Side-chain swaps in a minibinder against a Bifidobacterium HicB antitoxin

The target is a HicB family antitoxin from a type II toxin-antitoxin system of an unclassified Bifidobacterium. Its site comprises a face of β-strands, a neighbouring helix and several loops, including a basic stretch near the N-terminus.

Target sequence: MRFRKNRRGIDAYGKPTVRHASYHVIVQPDERCWFITIPSLGEVGFTQARTLDEVDTMARDLIEIVTGDYDFALEQEMRFPEEVEAHLEAMQRYREQSKEANAAAARESRQAARGLRQIGLTLRQIGQALGISYQRAGQLVKG

Starting 80-residue minibinder: DPYEDEARLYIIILKFILRQIEMYKESGFKGALASIIRGFEEIDSNAKELLGEMGGRDNTPTLRELKRLIAEVRAELAAL

Predicted starting complex, target first:
Amino acid sequence: MRFRKNRRGIDAYGKPTVRHASYHVIVQPDERCWFITIPSLGEVGFTQARTLDEVDTMARDLIEIVTGDYDFALEQEMRFPEEVEAHLEAMQRYREQSKEANAAAARESRQAARGLRQIGLTLRQIGQALGISYQRAGQLVKG
Amino acid sequence: DPYEDEARLYIIILKFILRQIEMYKESGFKGALASIIRGFEEIDSNAKELLGEMGGRDNTPTLRELKRLIAEVRAELAAL
Repeated sequence: MRFRKNRRGIDAYGKPTVRHASYHVIVQPDERCWFITIPSLGEVGFTQARTLDEVDTMARDLIEIVTGDYDFALEQEMRFPEEVEAHLEAMQRYREQSKEANAAAARESRQAARGLRQIGLTLRQIGQALGISYQRAGQLVKG
Repeated sequence: DPYEDEARLYIIILKFILRQIEMYKESGFKGALASIIRGFEEIDSNAKELLGEMGGRDNTPTLRELKRLIAEVRAELAAL
């Protein structure tokens, strides 16, 4: 029923076709292939690609087949198995923790250098105590 | 003719589904099978309604090809 009533404006679900400037394309790994879904195309909105390089071509072919349109952008989203996604999320958390730890260490280094300066150490003595150049000790005291 | 145009669209989609079945058979890409079945069921349902609305006027070359492809896809799926 969806296609027979109005060729210019009916999609695969019997809804008026609105030309989309872009389509959301979900790409999932499966064994030796890439499974592709385009949710806005509904139950016929799937295809397969043998390589990631073919995903763009296969998705565009599907959209042209279903809608008759060829002038649009694709917004690809990779979806990995839940276990892989969990590892990726953990990796990002550790990277953020690393950034924060480095910032904290820099703050403490500045305080240490300034404290040594206040008790009378020269920049050379501060550098020796902290294992850095006297130029770096000067930067920590000033900054 | 809007009925002929609709039938031609279903023919194109059914040929696309046959390609997906062949890829499934060659690669063992198991994730696609459920989508292939649902996509075919959608087109089969739409085509049945189209053919019913045409009554006895469904004997054009286009509509014969549509009926043939539906039978072919159904046979391919049953053979899996």

All structures and effects on binding described here are computed predictions, not measurements.

At the start, binder helix 1 runs from target Phe3 past Leu62 and Ile65 to the strand bearing Phe46, Thr47 and Gln48. A binder loop turns near target Asp30, and helix 2 returns across target Phe35, Phe46, Glu43 and Val44. Each mutant is compared with the parent sequence, meaning the best design so far.

The first mutant, G31K+E42F, changes helix 2, where Gly31 grazes target Asp30 and Phe35 and Glu42 rests on target Glu43. The model finds it about as likely to bind as the parent sequence, which is retained. Lys31 hydrogen-bonds to target Gln28 and lies on Phe35, while binder Phe42 meets target Phe3 and Glu43. These added contacts bring no evident benefit.

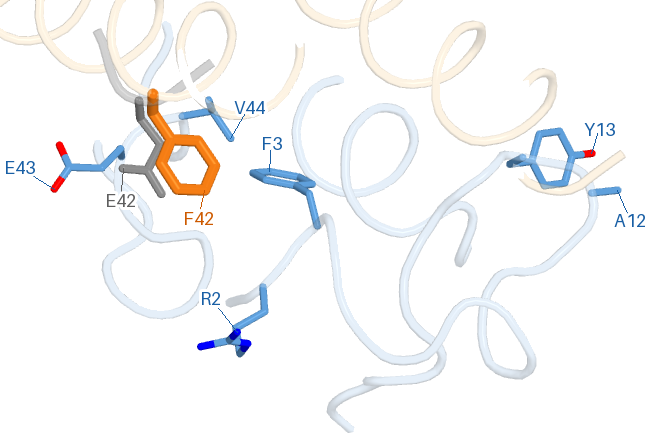
E42F near target Phe3 and Glu43, with the old side chain gray, the new one orange and target residues blue. In every panel, a dashed line is a polar contact in that particular model; the text counts only contacts that most of the models share.

M23T+I36F replaces Met23 of helix 1, which lies against target Gln48, and Ile36 of helix 2, which contacts target Phe46. Predicted binding becomes far less likely. The binder cannot be placed reliably, so its new contacts are unknown. Threonine may lack methionine's reach, or the added ring may crowd target Phe46.

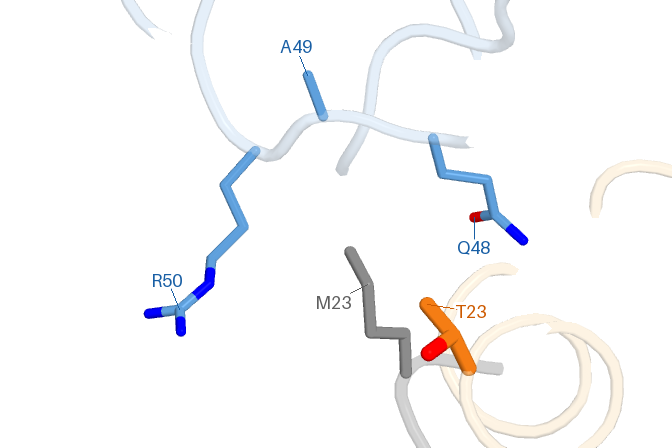
M23T beside target Gln48, Ala49 and Arg50.

L9P+F29R alters Leu9 of helix 1, on target Phe3, and the loop residue Phe29, nestled among target Asp30, Cys33, Phe35 and Gln48. This mutant is less likely to bind, by the model, and has no dependable structure. Proline commonly disrupts helices, although its effect cannot be separated from that of the loop swap.

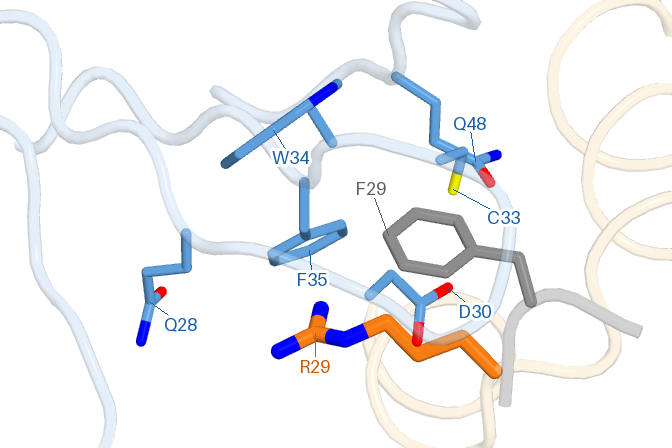
F29R among target Asp30, Cys33, Phe35 and Gln48.

K30N+I36F changes two helix 2 residues: Lys30, which skims target Asp30, and Ile36, against target Phe46. The model rates binding far less likely and leaves the arrangement uncertain. Both mutants containing I36F fall sharply, suggesting that an aromatic ring fits poorly here, though it is never tested alone.

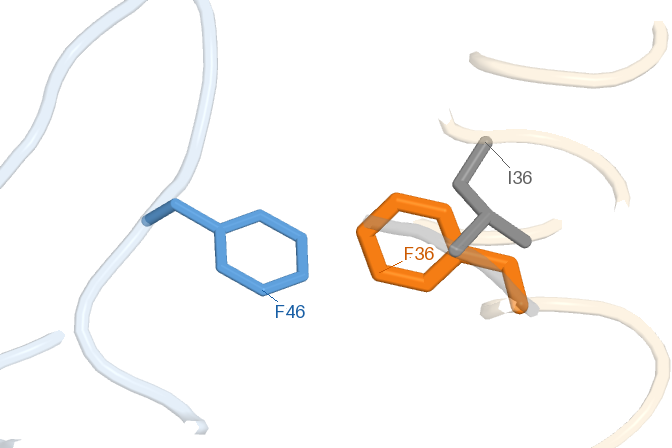
I36F next to target Phe46.

Q20T+G31E replaces Gln20 of helix 1, which lies over target Phe46 and Thr47 and hydrogen-bonds with Gln48, and binder Gly31, close to target Asp30 and Phe35. Binding is far less likely in the prediction, with no trustworthy complex. Threonine is probably too short to preserve the hydrogen bonds, and glutamate may be repelled by target Asp30.

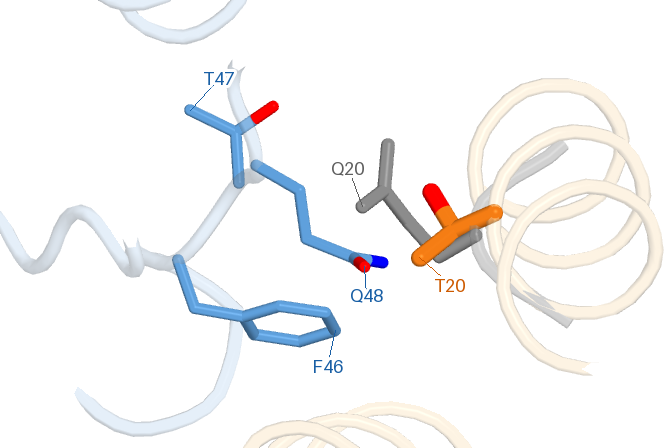
Q20T laid onto the parent's pose, with target Phe46, Thr47 and Gln48.

A32M+S35F enlarges two helix 2 residues, Ala32 against target Phe35 and Gln48, and Ser35 against target Phe35 and Phe46. The mutant is predicted to be less likely to bind. Its contacts are unresolved, but bulk in place of alanine, or a rigid ring a turn later, could hold the helix off the strands.

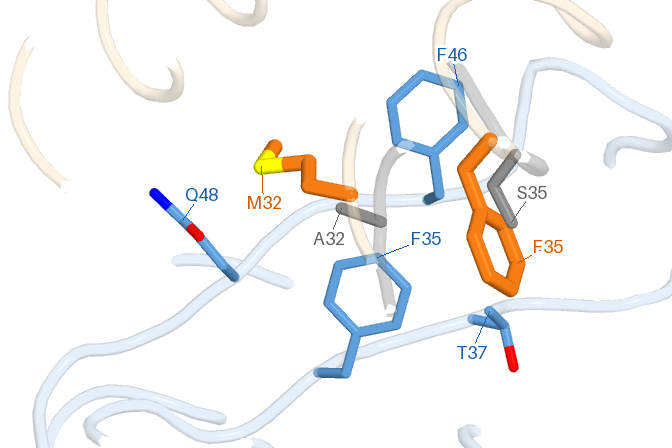
A32M and S35F facing target Phe35, Phe46 and Gln48.

S35D+R38Y changes binder Ser35, on the two target phenylalanines, and Arg38 of helix 2, which forms a salt bridge with target Glu43. By the model, the chance of binding drops steeply. No reliable placement emerges, but removing a positive charge and adding a negative one near target Glu43 is plausibly unfavorable.

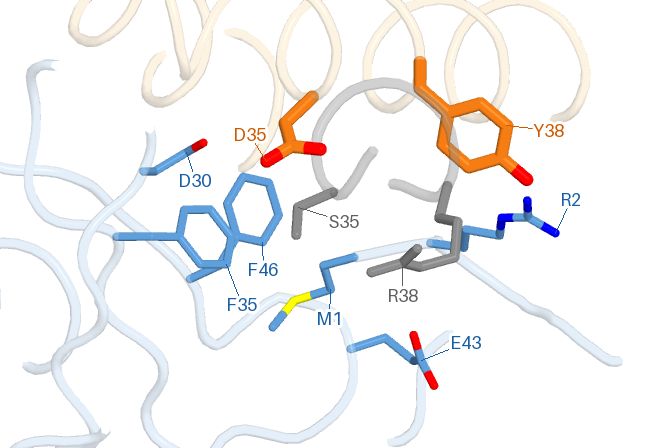
S35D and R38Y near target Phe35, Glu43 and Phe46.

In M23R+S35T, the outgoing binder residues are Met23, on target Gln48, and Ser35, on target Phe35 and Phe46. The prediction makes this mutant far less likely to bind, and its geometry is unclear. Arginine may sit poorly near target Arg50, or the branched threonine may fit awkwardly in helix 2.

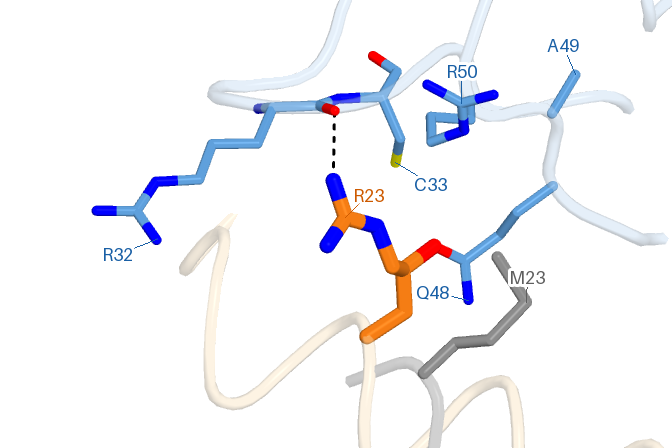
M23R near target Arg32, Gln48 and Arg50.

F29K+I36L exchanges the binder's loop ring, which touches target Asp30, Cys33, Phe35 and Gln48, and reshapes binder Ile36 beside target Phe46. Modelled binding is far less likely, without a settled structure. Both mutants with a long, basic residue at binder position 29 lose ground, hinting that such side chains suit the loop poorly.

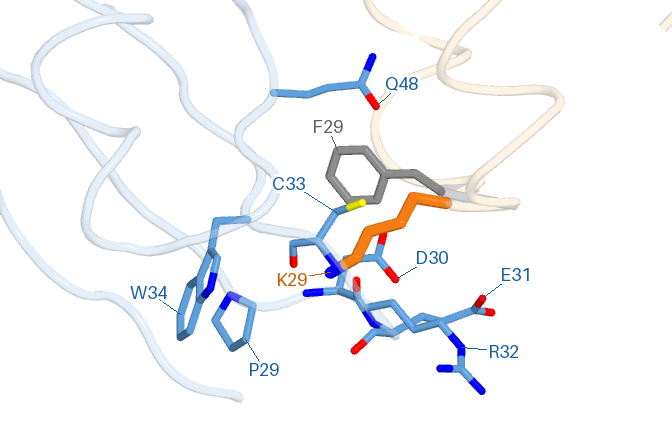
F29K superposed on the parent's pose, with target Asp30, Cys33 and Gln48.

S35N+E42D alters helix 2 at Ser35, over target Phe35 and Phe46, and Glu42, against target Glu43. The model judges the pair far less likely to bind and offers no dependable contacts. The asparagine amide might lack hydrogen-bond partners against the aromatic rings, but either swap could contribute.

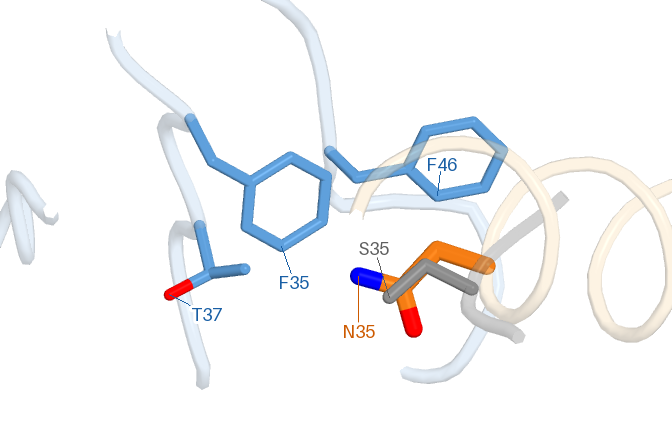
S35N with target Phe35, Thr37 and Phe46.

S35V+N46Y changes the same binder serine on the aromatic patch, along with Asn46 of helix 2, which brushes target Met1, Arg2 and Ala12. Binding is computed to be less likely, and the complex is poorly defined. Valine branches near the backbone as threonine does and may fit similarly badly, though the tyrosine's role is unknown.

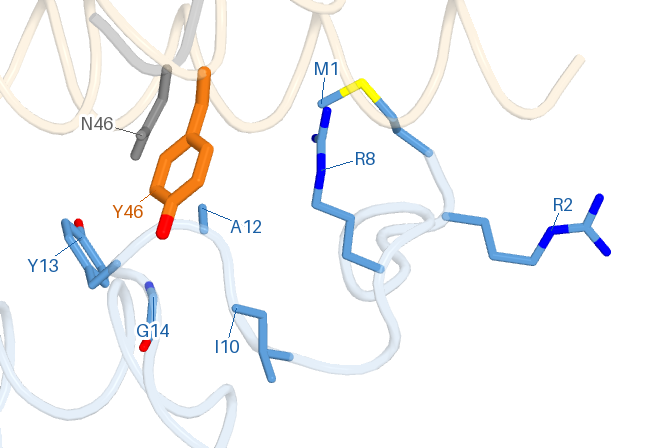
N46Y near target Met1, Arg2 and Ala12.

E26F+A32S replaces Glu26 of helix 1, salt-bridged to target Arg50, and binder Ala32, tucked against target Phe35 and Gln48. This mutant comes out less likely to bind in the model, with uncertain placement. Loss of the charge pair or burial of a hydroxyl could account for the decline.

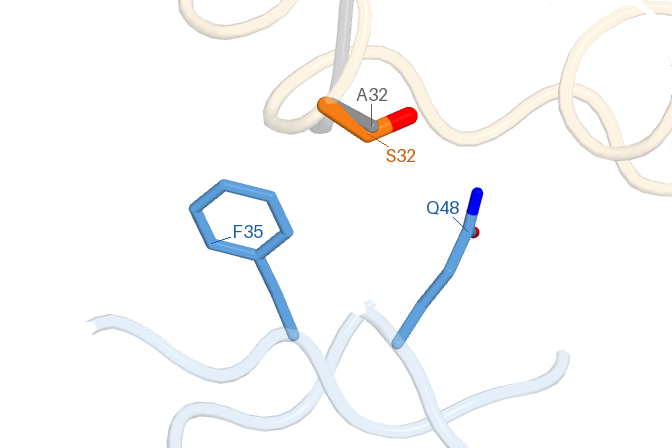
A32S beside target Phe35 and Gln48.

G28W+E49W puts tryptophans at loop Gly28, only lightly in contact with target Glu31, and helix 2 Glu49, which has no consistent target partner. The predicted likelihood of binding falls. There are no reliable contacts to explain this, although the binder's turn may depend on glycine's flexibility.

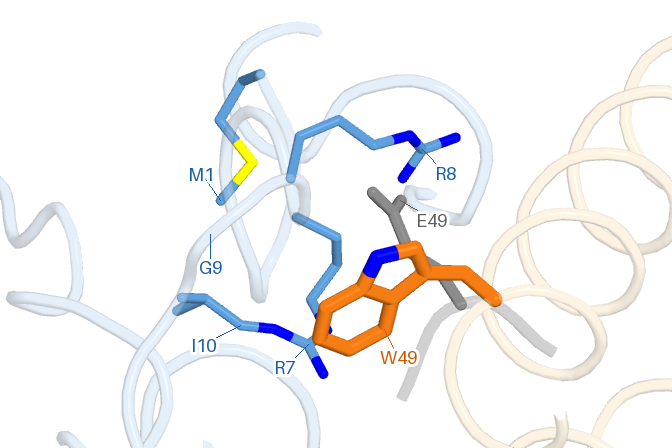
E49W near target Met1, Arg7 and Arg8.

F16H+G31L, still made on the starting design, changes Phe16 of helix 1, against target Thr47, Leu62 and Ile65, and binder Gly31, at the fringe of target Asp30 and Phe35. It is far more likely to bind, by the model, and becomes the parent sequence. His16 stays against target Leu62 and Ile65 and hydrogen-bonds to the backbone of target Phe46, while Leu31 covers target Gln28 and Phe35. Binder Ile13 gains contact with target Val44, binder Glu6 shifts from target Phe3 to Arg2, and binder Arg19 loses its salt bridge to target Asp61. Histidine probably satisfies a polar backbone group while keeping a ring in place, and leucine adds nonpolar contact, but neither swap is isolated.

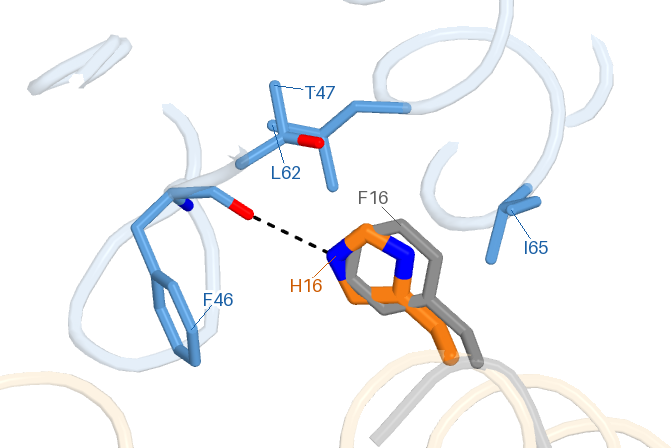
F16H among target Phe46, Thr47, Leu62 and Ile65.

E42D+N46R alters binder Glu42, now against target Phe3 and Glu43, and binder Asn46, now against target Arg2. The modelled chance of binding is essentially unchanged, and neither swap is kept. Asp42 touches only target Glu43, and Arg46 lies on target Arg8. Binder Glu6 and Leu9 lose their contacts with target Arg2 and Lys5, respectively, suggesting that these N-terminal contacts matter little.

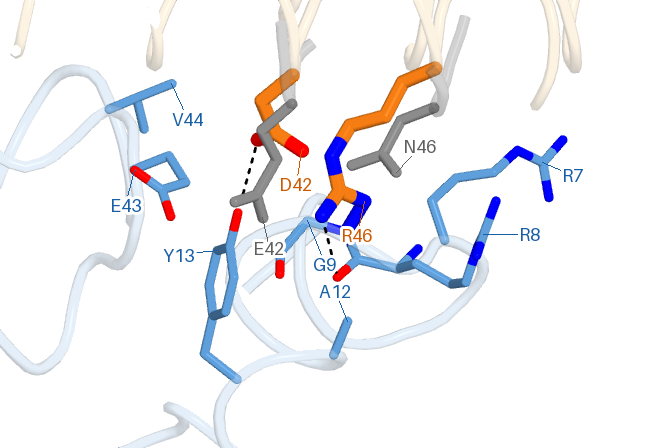
E42D and N46R near target Arg8, Glu43 and Val44.

I17L+F29S replaces Ile17 of helix 1, which scarcely reaches target Phe46, and loop Phe29, resting on target Asp30, Cys33 and Phe35. The model finds binding far more likely, and both swaps enter the parent sequence. Leu17 sits against target Phe46, and Ser29 hydrogen-bonds to target Asp30. Binder Ser27 gains a backbone-to-backbone hydrogen bond with target Arg32 and a hydrogen bond to Gln48. Binder Met23 reaches target Met58, while binder His16 leaves target Thr47. A smaller loop residue may allow a closer approach, and leucine's shape may suit the aromatic ring, though their contributions cannot be separated.

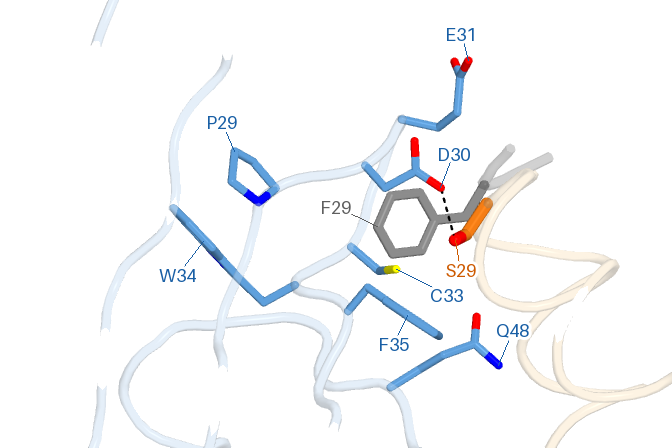
F29S with target Asp30, Cys33, Phe35 and Gln48.

I12K+S35K introduces lysines at Ile12 of helix 1, on target Ile65, and binder Ser35, on target Phe35 and Phe46. Predicted binding is about as likely as before, so the parent sequence stands. Lys12 hardly touches target Ile65, whereas Lys35 contacts both rings and adds a salt bridge to target Glu43 and a hydrogen bond to its backbone. A gain may offset a loss. In this parent at least, binder position 35 accommodates a long, flexible side chain.

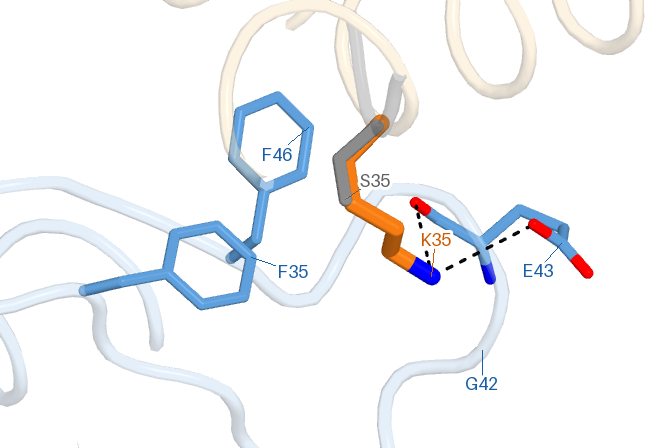
S35K near target Phe35, Glu43 and Phe46.

L31K+I36L changes binder Leu31, which contacts target Gln28, Asp30 and Phe35 and bonds to Asp30 through its backbone, and binder Ile36, on target Phe46. The model sees no clear change in the likelihood of binding, and the swaps are not carried forward. Both new residues preserve these contacts, lysine presumably through its hydrocarbon stem. Tolerance of I36L points toward F29K in the earlier decline, although the parent sequence differs.

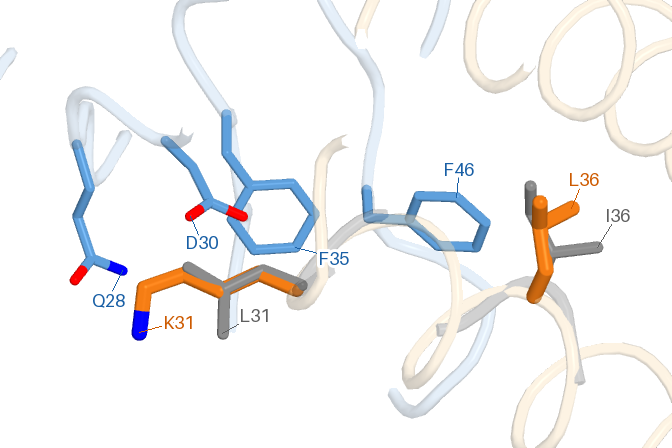
L31K and I36L with target Gln28, Asp30, Phe35 and Phe46.

N46E+L50V replaces Asn46 and Leu50 of helix 2, both in marginal contact with target Arg2. By the model, the mutant is roughly as likely to bind as the parent sequence, which remains. Glu46 forms salt bridges with target Arg4, Arg7 and Arg8, and Val50 has no lasting partner. Such charge pairs may add little because the target loop is probably mobile and exposed to water.

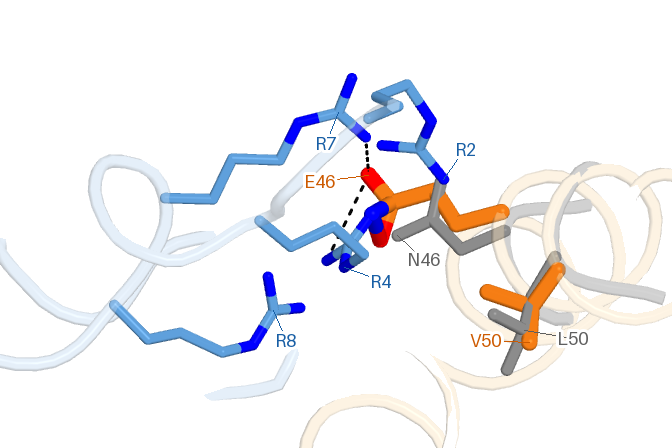
N46E and L50V near target Arg2, Arg4, Arg7 and Arg8.

The best design overall carries F16H+I17L+F29S+G31L. It has a confidently predicted interface and, by the model, is far more likely to bind than the starting design.

Final sequence: DPYEDEARLYIIILKHLLRQIEMYKESGSKLALASIIRGFEEIDSNAKELLGEMGGRDNTPTLRELKRLIAEVRAELAAL

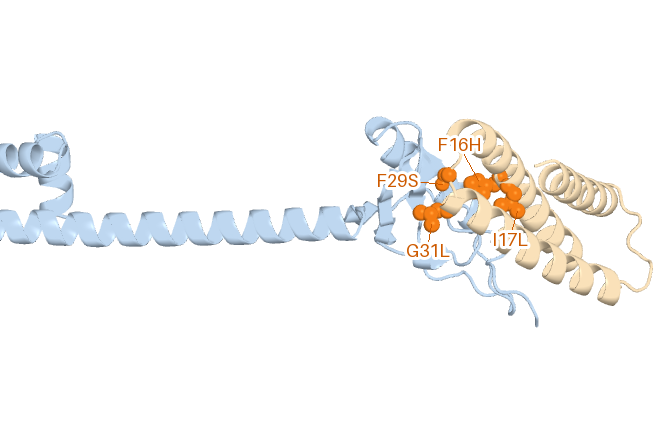
The final complex, with the target pale blue, the binder pale orange and side chains that differ from the start as orange spheres.

The predictions favor a binder that combines nonpolar cover of target Phe35 and Phe46 with hydrogen bonds along target Phe46 to Gln48. On helix 1, this means a polar ring, histidine, at 16, leucine at 17, glutamine at 20 and methionine at 23, with Ile12 and Ile13 against target Ile65 and Val44. Around the turn, small polar serines at 27 and 29 suit target Arg32, Gln48 and Asp30. On helix 2, the favored residues are leucine or lysine at 31, a small alanine at 32, serine or possibly lysine at 35, an aliphatic isoleucine or leucine at 36, and arginine at 38 opposite target Glu43.

Because the swaps come in pairs, what to avoid is less certain. The predictions disfavor binders with proline within helix 1, threonine at 20, threonine or arginine at 23, a basic residue at 29, anything tried that is larger than alanine at 32, or phenylalanine at 36. They also disfavor those with acidic, amide, β-branched or aromatic residues at 35. Extra salt bridges to the target's N-terminal arginines bring no clear predicted gain.